The binder covers a patch of short strands and loops near the N-terminus of an acyltransferase from Bacteroidales. This surface offers hydrophobic side chains, polar loop residues and strand edges whose backbone is free to form hydrogen bonds. Every structure and outcome described here is computed, and none is measured.

Target sequence: MIRLGLFITNQYPNNGISFYNKGTILFKGDAYIGANSAITVLRNNSYVEIGERFGNSSTLRINCDYRIILSCAVLCGCNVQIMDSAMHRLKNKQGLFVGRGYDEVIISSHTWLATDVTVMQGTKLPPYSVVAARSLCNQDYSEHGSYGLYAGIPAKYKKSGNWRDINDDSIIIENE

Starting binder, 64 residues: MYDVEVYNAVTDKPYAKTEEYDPETGELTVTIDDPNAKNLYIIIKGPKELIIKDIGNGLQLIIK

This is the structural model for those sequences.
Amino acid sequence: MIRLGLFITNQYPNNGISFYNKGTILFKGDAYIGANSAITVLRNNSYVEIGERFGNSSTLRINCDYRIILSCAVLCGCNVQIMDSAMHRLKNKQGLFVGRGYDEVIISSHTWLATDVTVMQGTKLPPYSVVAARSLCNQDYSEHGSYGLYAGIPAKYKKSGNWRDINDDSIIIENE
Amino acid sequence: MYDVEVYNAVTDKPYAKTEEYDPETGELTVTIDDPNAKNLYIIIKGPKELIIKDIGNGLQLIIK
């Protein structure tokens, strides 16, 4: 079942989901995206792929100028922003462009992006990554392998060995 | 067979839609007959894939 624009959490007021899509948005299976979300795909060849069992509670912002891949079982907390382009290029003092200002974003399977995480162009996260709330991802993290914890502005690798089990992640409050 | 529901999330009213099945591709195409459709609530039962396309003056859902 695909459910888009649902009221899932009371943290963000309901306004459904909005699309601005000149390219392609592909859902590869079941997914849910909460209310107050928007997916923007700016060019005919721009491409967003969302794997099966993708989840977001509310206020997801995807801004695609090139290519964004969200693999299966990725979870985005509230107010997560994902962009693959700076949308503007910079010049140096000699009047020459500094870089091309965009690069693909790949969020590998079972990665959890917590609340208020920002993902910038060129970010690659390995499978089973956890990105702490309010972190900013801005680079290729592939060298750290799977099961990494990332935090900060910019986000840095902190440790290995902790992961979210999509099949067993419920909070249990002791003494209830 | 697919069950497709598209609502305005603010008003809870359904959007008018048309449906076309292509037997060569096996795709169901659902077109939202409102060029100003925003704040959507979408439920699709039964598909393995959904593709969203802009058709200039509306929204198109391609379902397999």
């Amino acid at each position: 079942m695909i459910r888009l624009g649902l009221f899932i959490t009371n943290q963000y007021p309901n306004n459904g989901i909005s699309f601005y899509n000149k390219g392609t948005i592909l859902f590869k299976g079941d997914a849910y995206i909460g209310a107050n979300s928007a997916i923007t795909v700016l060019r005919n060849n721009s491409y967003v792929e969302i794997g099966e069992r993708f989840g977001n509670s509310s206020t997801l912002r995807i801004n695609c100028d090139y290519r964004i891949i969200l693999s299966c079982a990725v979870l985005c907390g509230c107010n997560v922003q994902i962009m693959d382009s700076a949308m503007h290029r910079l010049k140096n003092k000699q009047g020459l462009f500094v870089g091309r200002g965009y690069d693909e974003v790949i969020i590998s399977s079972h990665t959890w992006l917590a609340t208020d995480v920002t993902v910038m162009q060129g970010t690659k996260l390995p499978p089973y990554s956890v990105v702490a709330a309010r972190s900013l991802c801005n680079q290729d993290y592939s060298e750290h392998g799977s099961y990494g914890l990332y935090a900060g502005i910019p986000a840095k690798y902190k440790k290995s060995g902790n992961w979210r089990d999509i099949n067993d992640d419920s909070i249990i409050i002791e003494n209830e | 067979m697919y069950d497709v529901e598209v609502y305005n999330a603010v008003t809870d009213k359904p959007y008018a839609k048309t449906e076309e099945y292509d037997p060569e591709t096996g795709e169901l195409t659902v077109t939202i007959d409102d060029p100003n459709a925003k704040n959507l609530y979408i439920i699709i039962k039964g598909p393995k894939e959904l593709i969203i396309k802009d058709i200039g003056n509306g929204l198109q859902l391609i379902i397999k």

The binder meets the target mainly through two strands. Its fourth strand, including L40, I42 and I44, pairs with the backbone of target I17, L4 and I2. Its fifth, including K48, L50 and I52, pairs with target G29, F27 and I25. Each step makes substitutions in the running best, which is initially the starting binder.

## Step 1: A9L+L59Y

Relative to the running best, A9L+L59Y seems to strongly disfavor complex formation in the prediction. Binder A9, in a loop, rests against target N15, and binder L59, in the sixth strand, against target F19. The variant has no reliable placement on the target. Either larger side chain might crowd its site, but their effects cannot be separated.

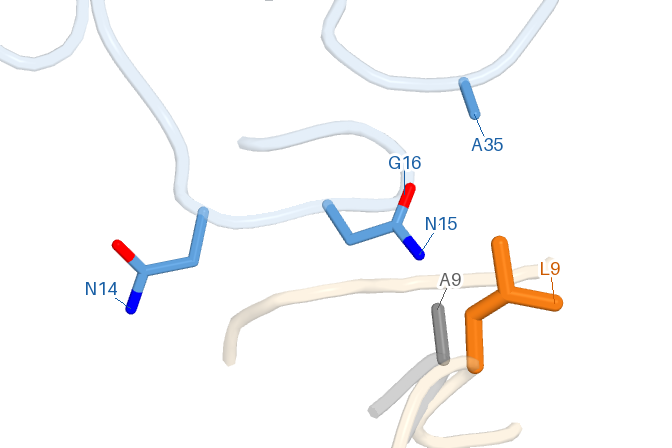
A9L beside target N14, N15 and G16, with the old side chain gray, the new one orange and target residues blue. Throughout, dashed lines are the polar contacts of just the one model drawn; a bond that most other predictions lack is treated as absent in the text.

## Step 2: L40K

What L40K does is reduce predicted binding. Lysine keeps the backbone bond to target I17 but loses leucine's contact with target F19. Binder E49 and L59 also part from target L26 and F19, respectively. A charge is plausibly unwelcome beside this hydrophobic patch.

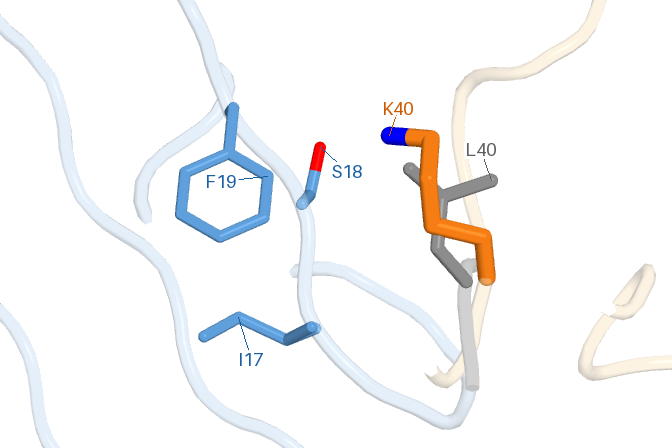
L40K with target I17, S18 and F19.

## Step 3: E49M+I51M

All told, the E49M+I51M variant is predicted to bind about as well as the running best, which stays in place. Both fifth-strand methionines retain the contact with target L26, and M51 also reaches target T24. Elsewhere, binder K38 bonds to target S18, while the packing against target N15 and I25 thins. Gains and losses may cancel.

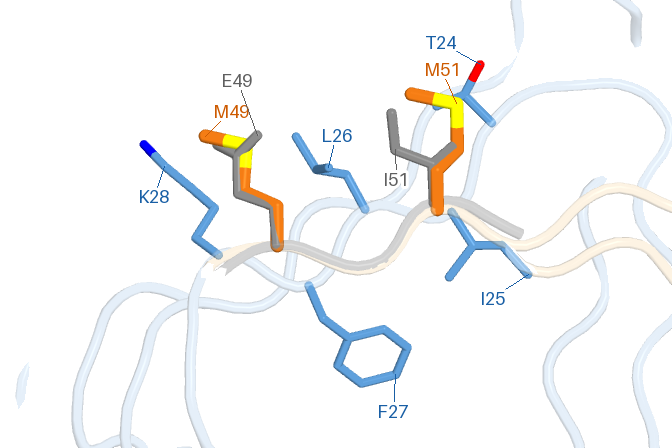
E49M+I51M with target T24, L26 and K28.

## Step 4: A9D+I52A

The modelled A9D+I52A complex is much less tight than that of the running best, and its arrangement is uncertain. Binder I52 lies against target F19 and I25, which alanine may be too short to reach. Aspartate meanwhile puts a charge beside target N15, so either substitution could be responsible.

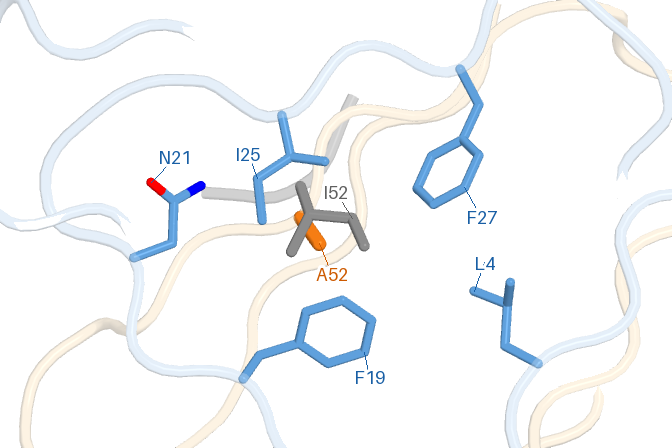
I52A with target F19, N21 and I25.

## Step 5: N39Q+K53W

Given N39Q+K53W, the variant is expected to fall far short of the running best in binding. Binder N39, in a loop, touches target N15 and makes a backbone hydrogen bond to target S18, while binder K53 hydrogen-bonds to target T24. Glutamine lengthens the first side chain, and tryptophan replaces a flexible amine with a bulky ring. No dependable complex emerges to show which matters.

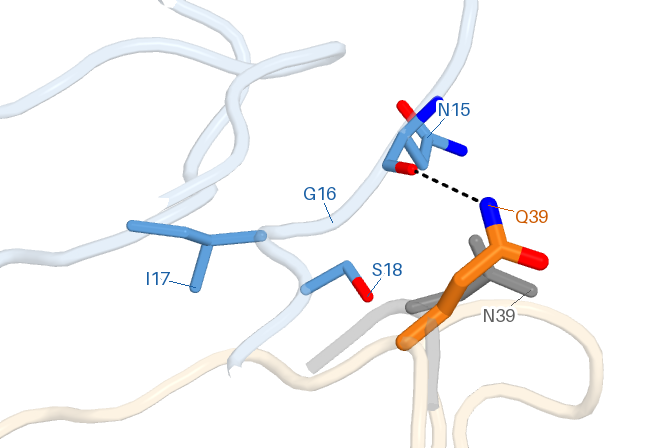
N39Q with target N15, I17 and S18.

## Step 6: I42D+K53Q

Relative to the running best, I42D+K53Q appears to make the computed complex far less favorable, leaving the binder's position unresolved. Aspartate introduces a charge where binder I42 lies on target L4, and burying a carboxylate is generally costly. Glutamine may also disturb the bond from binder K53 to target T24.

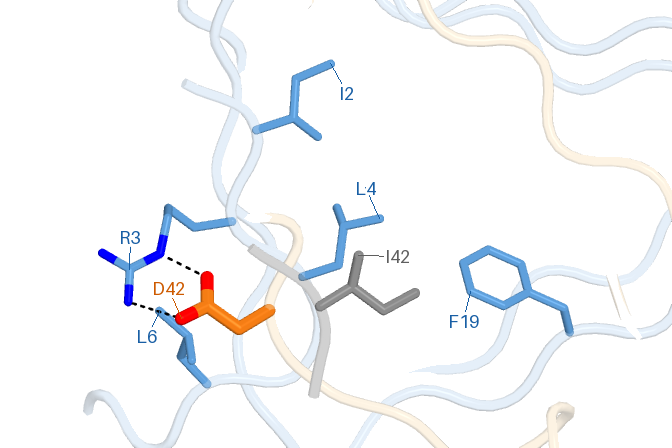
I42D with target I2, L4 and F19.

## Step 7: L50V+I52T

The predicted effect of L50V+I52T is to reduce binding. Binder V50 preserves leucine's contacts with target I2 and F27. Binder T52 keeps its backbone bonds and adds a hydrogen bond to target N21, but gives up target F19 and I25 as packing partners. Binder L40 loses F19 too. The polar gain probably fails to repay the hydrophobic loss, although the smaller V50 may contribute.

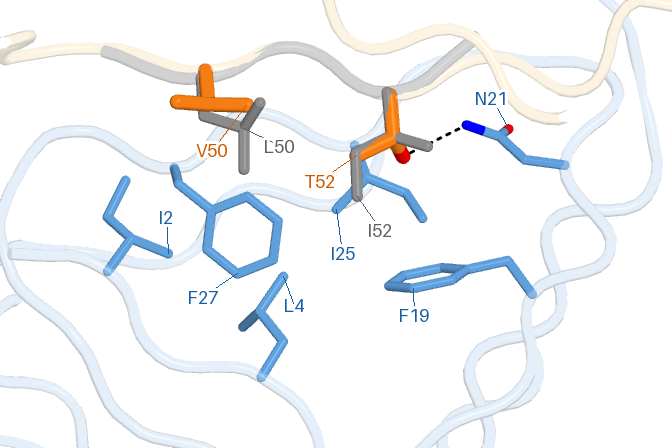
L50V+I52T with target I2, F19, N21, I25 and F27.

## Step 8: K38Y+K48F

All told, the K38Y+K48F variant is predicted to bind far more weakly, with no trustworthy binding geometry. Binder K38 only grazes target S18 from a loop, and binder K48 bonds to target G29 through its backbone. These contacts do not explain why exchanging the lysines for aromatic rings costs so much.

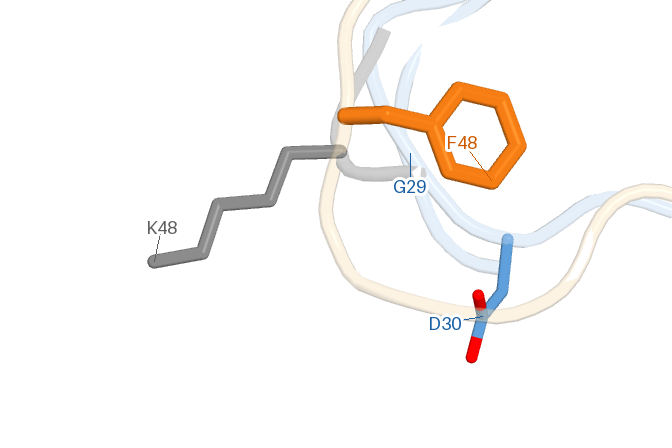
K48F with target G29 and D30.

## Step 9: I42Y+E49S

In the model, the I42Y+E49S complex holds about as tightly as the running best, which is retained. Binder Y42 keeps the hold on target L4 and extends to target I17 and F19, while binder Y41 gains target L4 and G5. However, binder L40 and L59 lose target F19, binder I52 loses target I25, and the short S49 only brushes target L26. The packing seems to be redistributed without net gain.

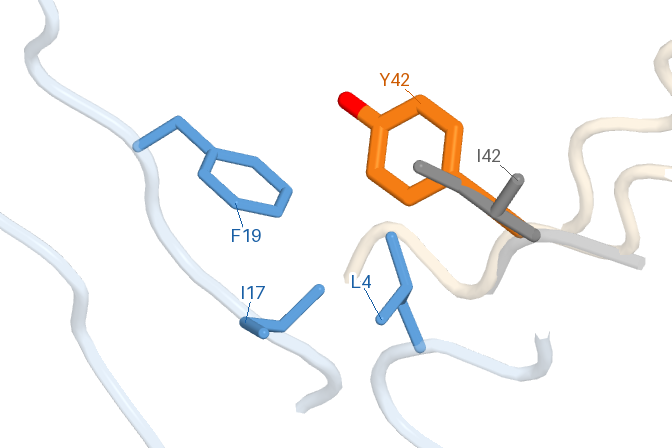
I42Y with target L4, I17 and F19.

## Step 10: I42V+I52V

Given I42V+I52V, the variant is expected to fall short of the running best in binding. Both valines keep their partners, target L4 for V42 and target F19 and I25 for V52. Binder K38 gains a bond to target S18, and binder L59 loses target F19. Each valine is one carbon smaller than isoleucine, so the same contacts may be less snug.

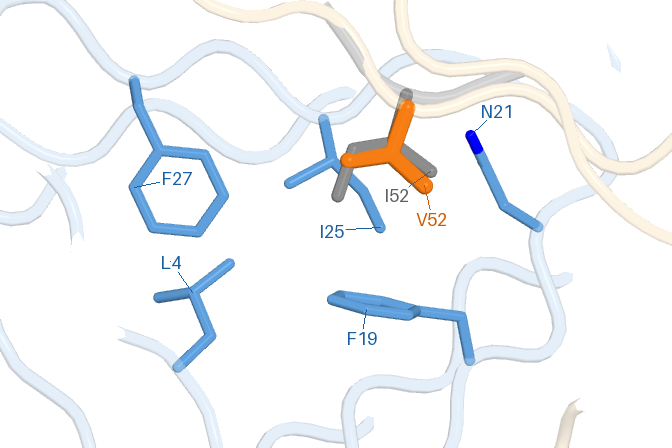
I52V with target F19, I25 and F27.

## Step 11: V10H+L40W

Relative to the running best, V10H+L40W seems to leave predicted complex formation largely unaffected, and it is not adopted. In a binder loop, H10 trades a faint contact with target N15 for a hydrogen bond to the backbone of target N14. W40 still pairs with target I17 but, like K40 earlier, loses target F19. Either an uncharged ring is better tolerated here than lysine, or H10 compensates.

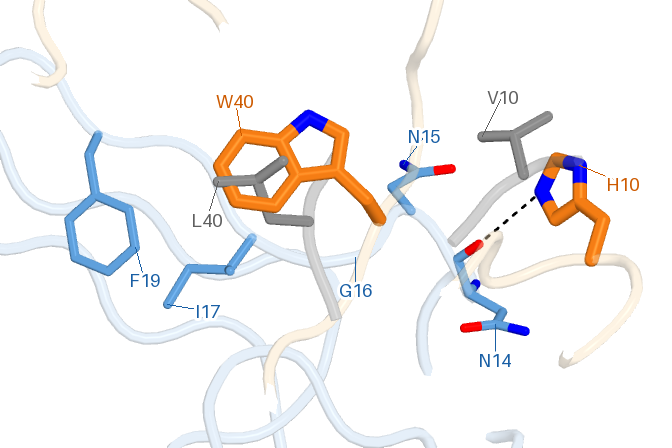
V10H+L40W with target N14, N15, I17 and F19.

## Step 12: I52P

What I52P does is sharply reduce predicted binding, and no convincing complex forms. Binder I52 makes backbone hydrogen bonds with target N21 and I25. Proline has no amide hydrogen to donate and fits strands poorly, so it probably disrupts this pairing as well as the packing on target F19.

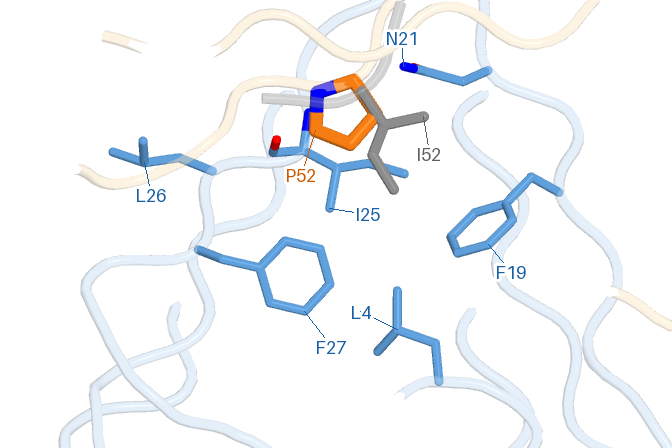
I52P with target F19, N21 and I25.

## Step 13: I52F+K53N

All told, the I52F+K53N variant binds far more weakly in the prediction, again without a settled placement. Phenylalanine is hydrophobic but may be too bulky for the space beside target F19 and I25. Asparagine may be too short to reach target T24 as lysine does. Neither explanation is tested alone.

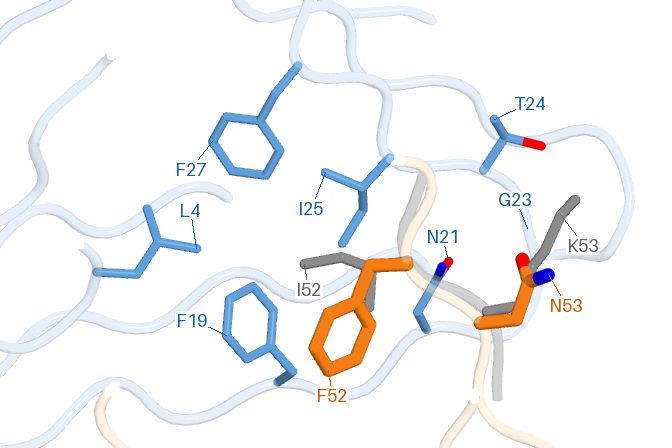
I52F+K53N with target F19, T24 and I25.

## Step 14: P47A

The P47A complex is predicted to be tighter than that of the running best, and the substitution is carried forward. In the loop between the two pairing strands, binder P47 skims target I2, whereas A47 skims target D30. Such faint contacts do not explain the gain. Removing proline's rigid ring may let the neighboring strands settle more comfortably.

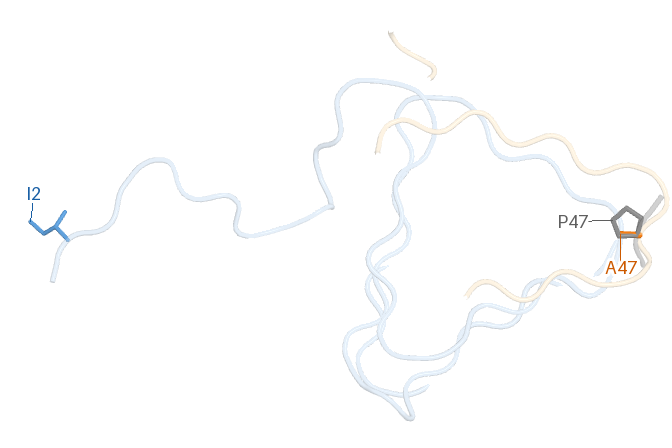
P47A with target I2.

## Step 15: Y15F+T18I

Given Y15F+T18I, the variant is expected to surpass the P47A design in binding, and it becomes the running best. Neither binder position, 15 in a loop or 18 in the second strand, contacts the target steadily before or after. Elsewhere, binder I43 gains target L6, binder K38 replaces N39 in bonding to target S18, and binder N39 and L59 lose target N15 and F19, respectively. Both substitutions remove a hydroxyl and may act through the binder's own fold, but neither can be credited alone.

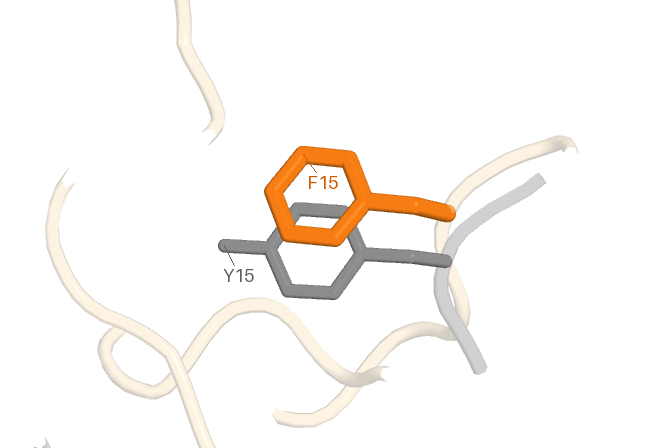
Y15F, with no target residue close enough to be drawn.

## Step 16: K53L

Relative to the running best, K53L seems to greatly disfavor the modelled complex. Leucine cannot make lysine's hydrogen bond to target T24 and only brushes target N21 and G23. This isolated substitution suggests that the site needs a long, charged hydrogen-bond donor, consistent with the earlier poor results for pairs containing W53, Q53 or N53.

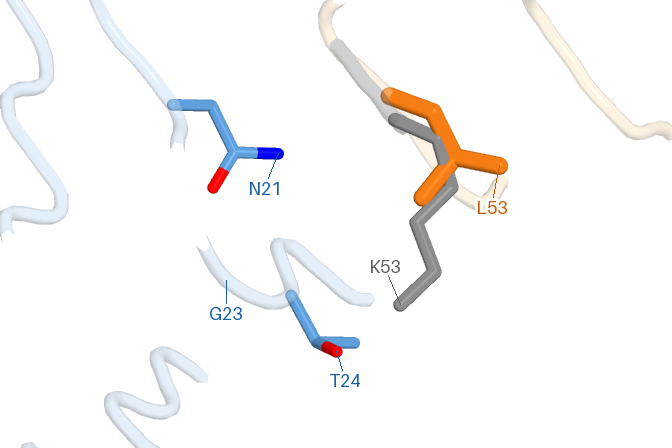
K53L with target N21, G23 and T24.

## Step 17: N57T

What N57T does is lower predicted binding. Neither side chain in this binder loop has a lasting target contact, so the interface offers no explanation. Asparagine may suit the turn better than branched threonine does.

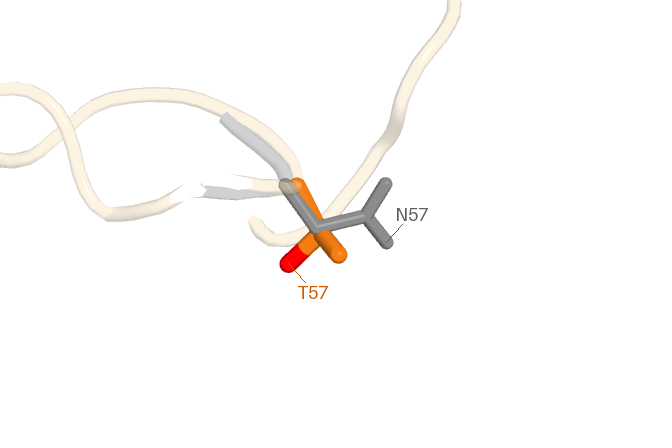
N57T, with no target residue near enough to be shown.

## Step 18: K17L

All told, the K17L variant is predicted to bind essentially no differently, and the running best stands. This binder loop position has no steady contact with the target as either lysine or leucine, which plausibly makes its charge unimportant.

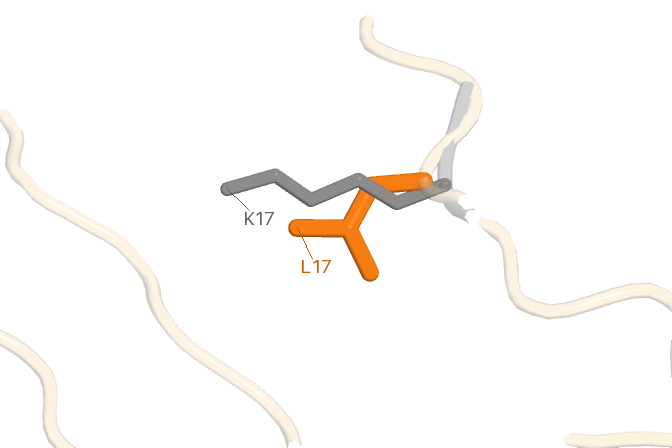
K17L, with no target residue within drawing range.

## The resulting design

The best design overall carries Y15F+T18I+P47A. It is predicted to bind far better than the starting binder, with a confidently modelled interface, although none of these substitutions makes more than a glancing contact.

Final binder: MYDVEVYNAVTDKPFAKIEEYDPETGELTVTIDDPNAKNLYIIIKGAKELIIKDIGNGLQLIIK

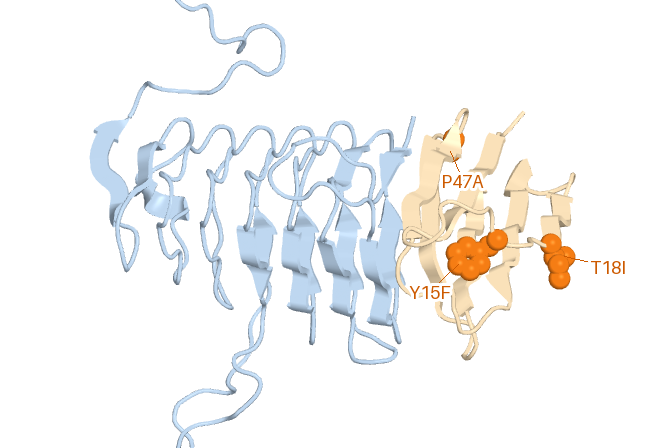
The whole final complex, with the target pale blue, the binder pale orange and the side chains that differ from the start as orange spheres.

The predictions favor a binder that pairs two strands with the target backbone, through positions 40, 42 and 44 and positions 48, 50 and 52. They favor hydrophobic side chains on this framework: leucine at 40 against target F19, isoleucine at 42 against target L4, leucine at 50 against target I2 and F27, and isoleucine at 52 against target F19. At 53 they favor lysine, bonded to target T24. Positions 49 and 51 over target L26 appear more permissive, as does 42 toward tyrosine, although this evidence comes from paired substitutions.

The clearest things to avoid are lysine at 40, proline at 52, leucine at 53 and threonine at 57. Paired substitutions also argue against a charge at 42, and against making 52 smaller, bulkier or polar. With the interface preserved, the predictions favor changes just outside it: alanine at 47, and phenylalanine at 15 together with isoleucine at 18.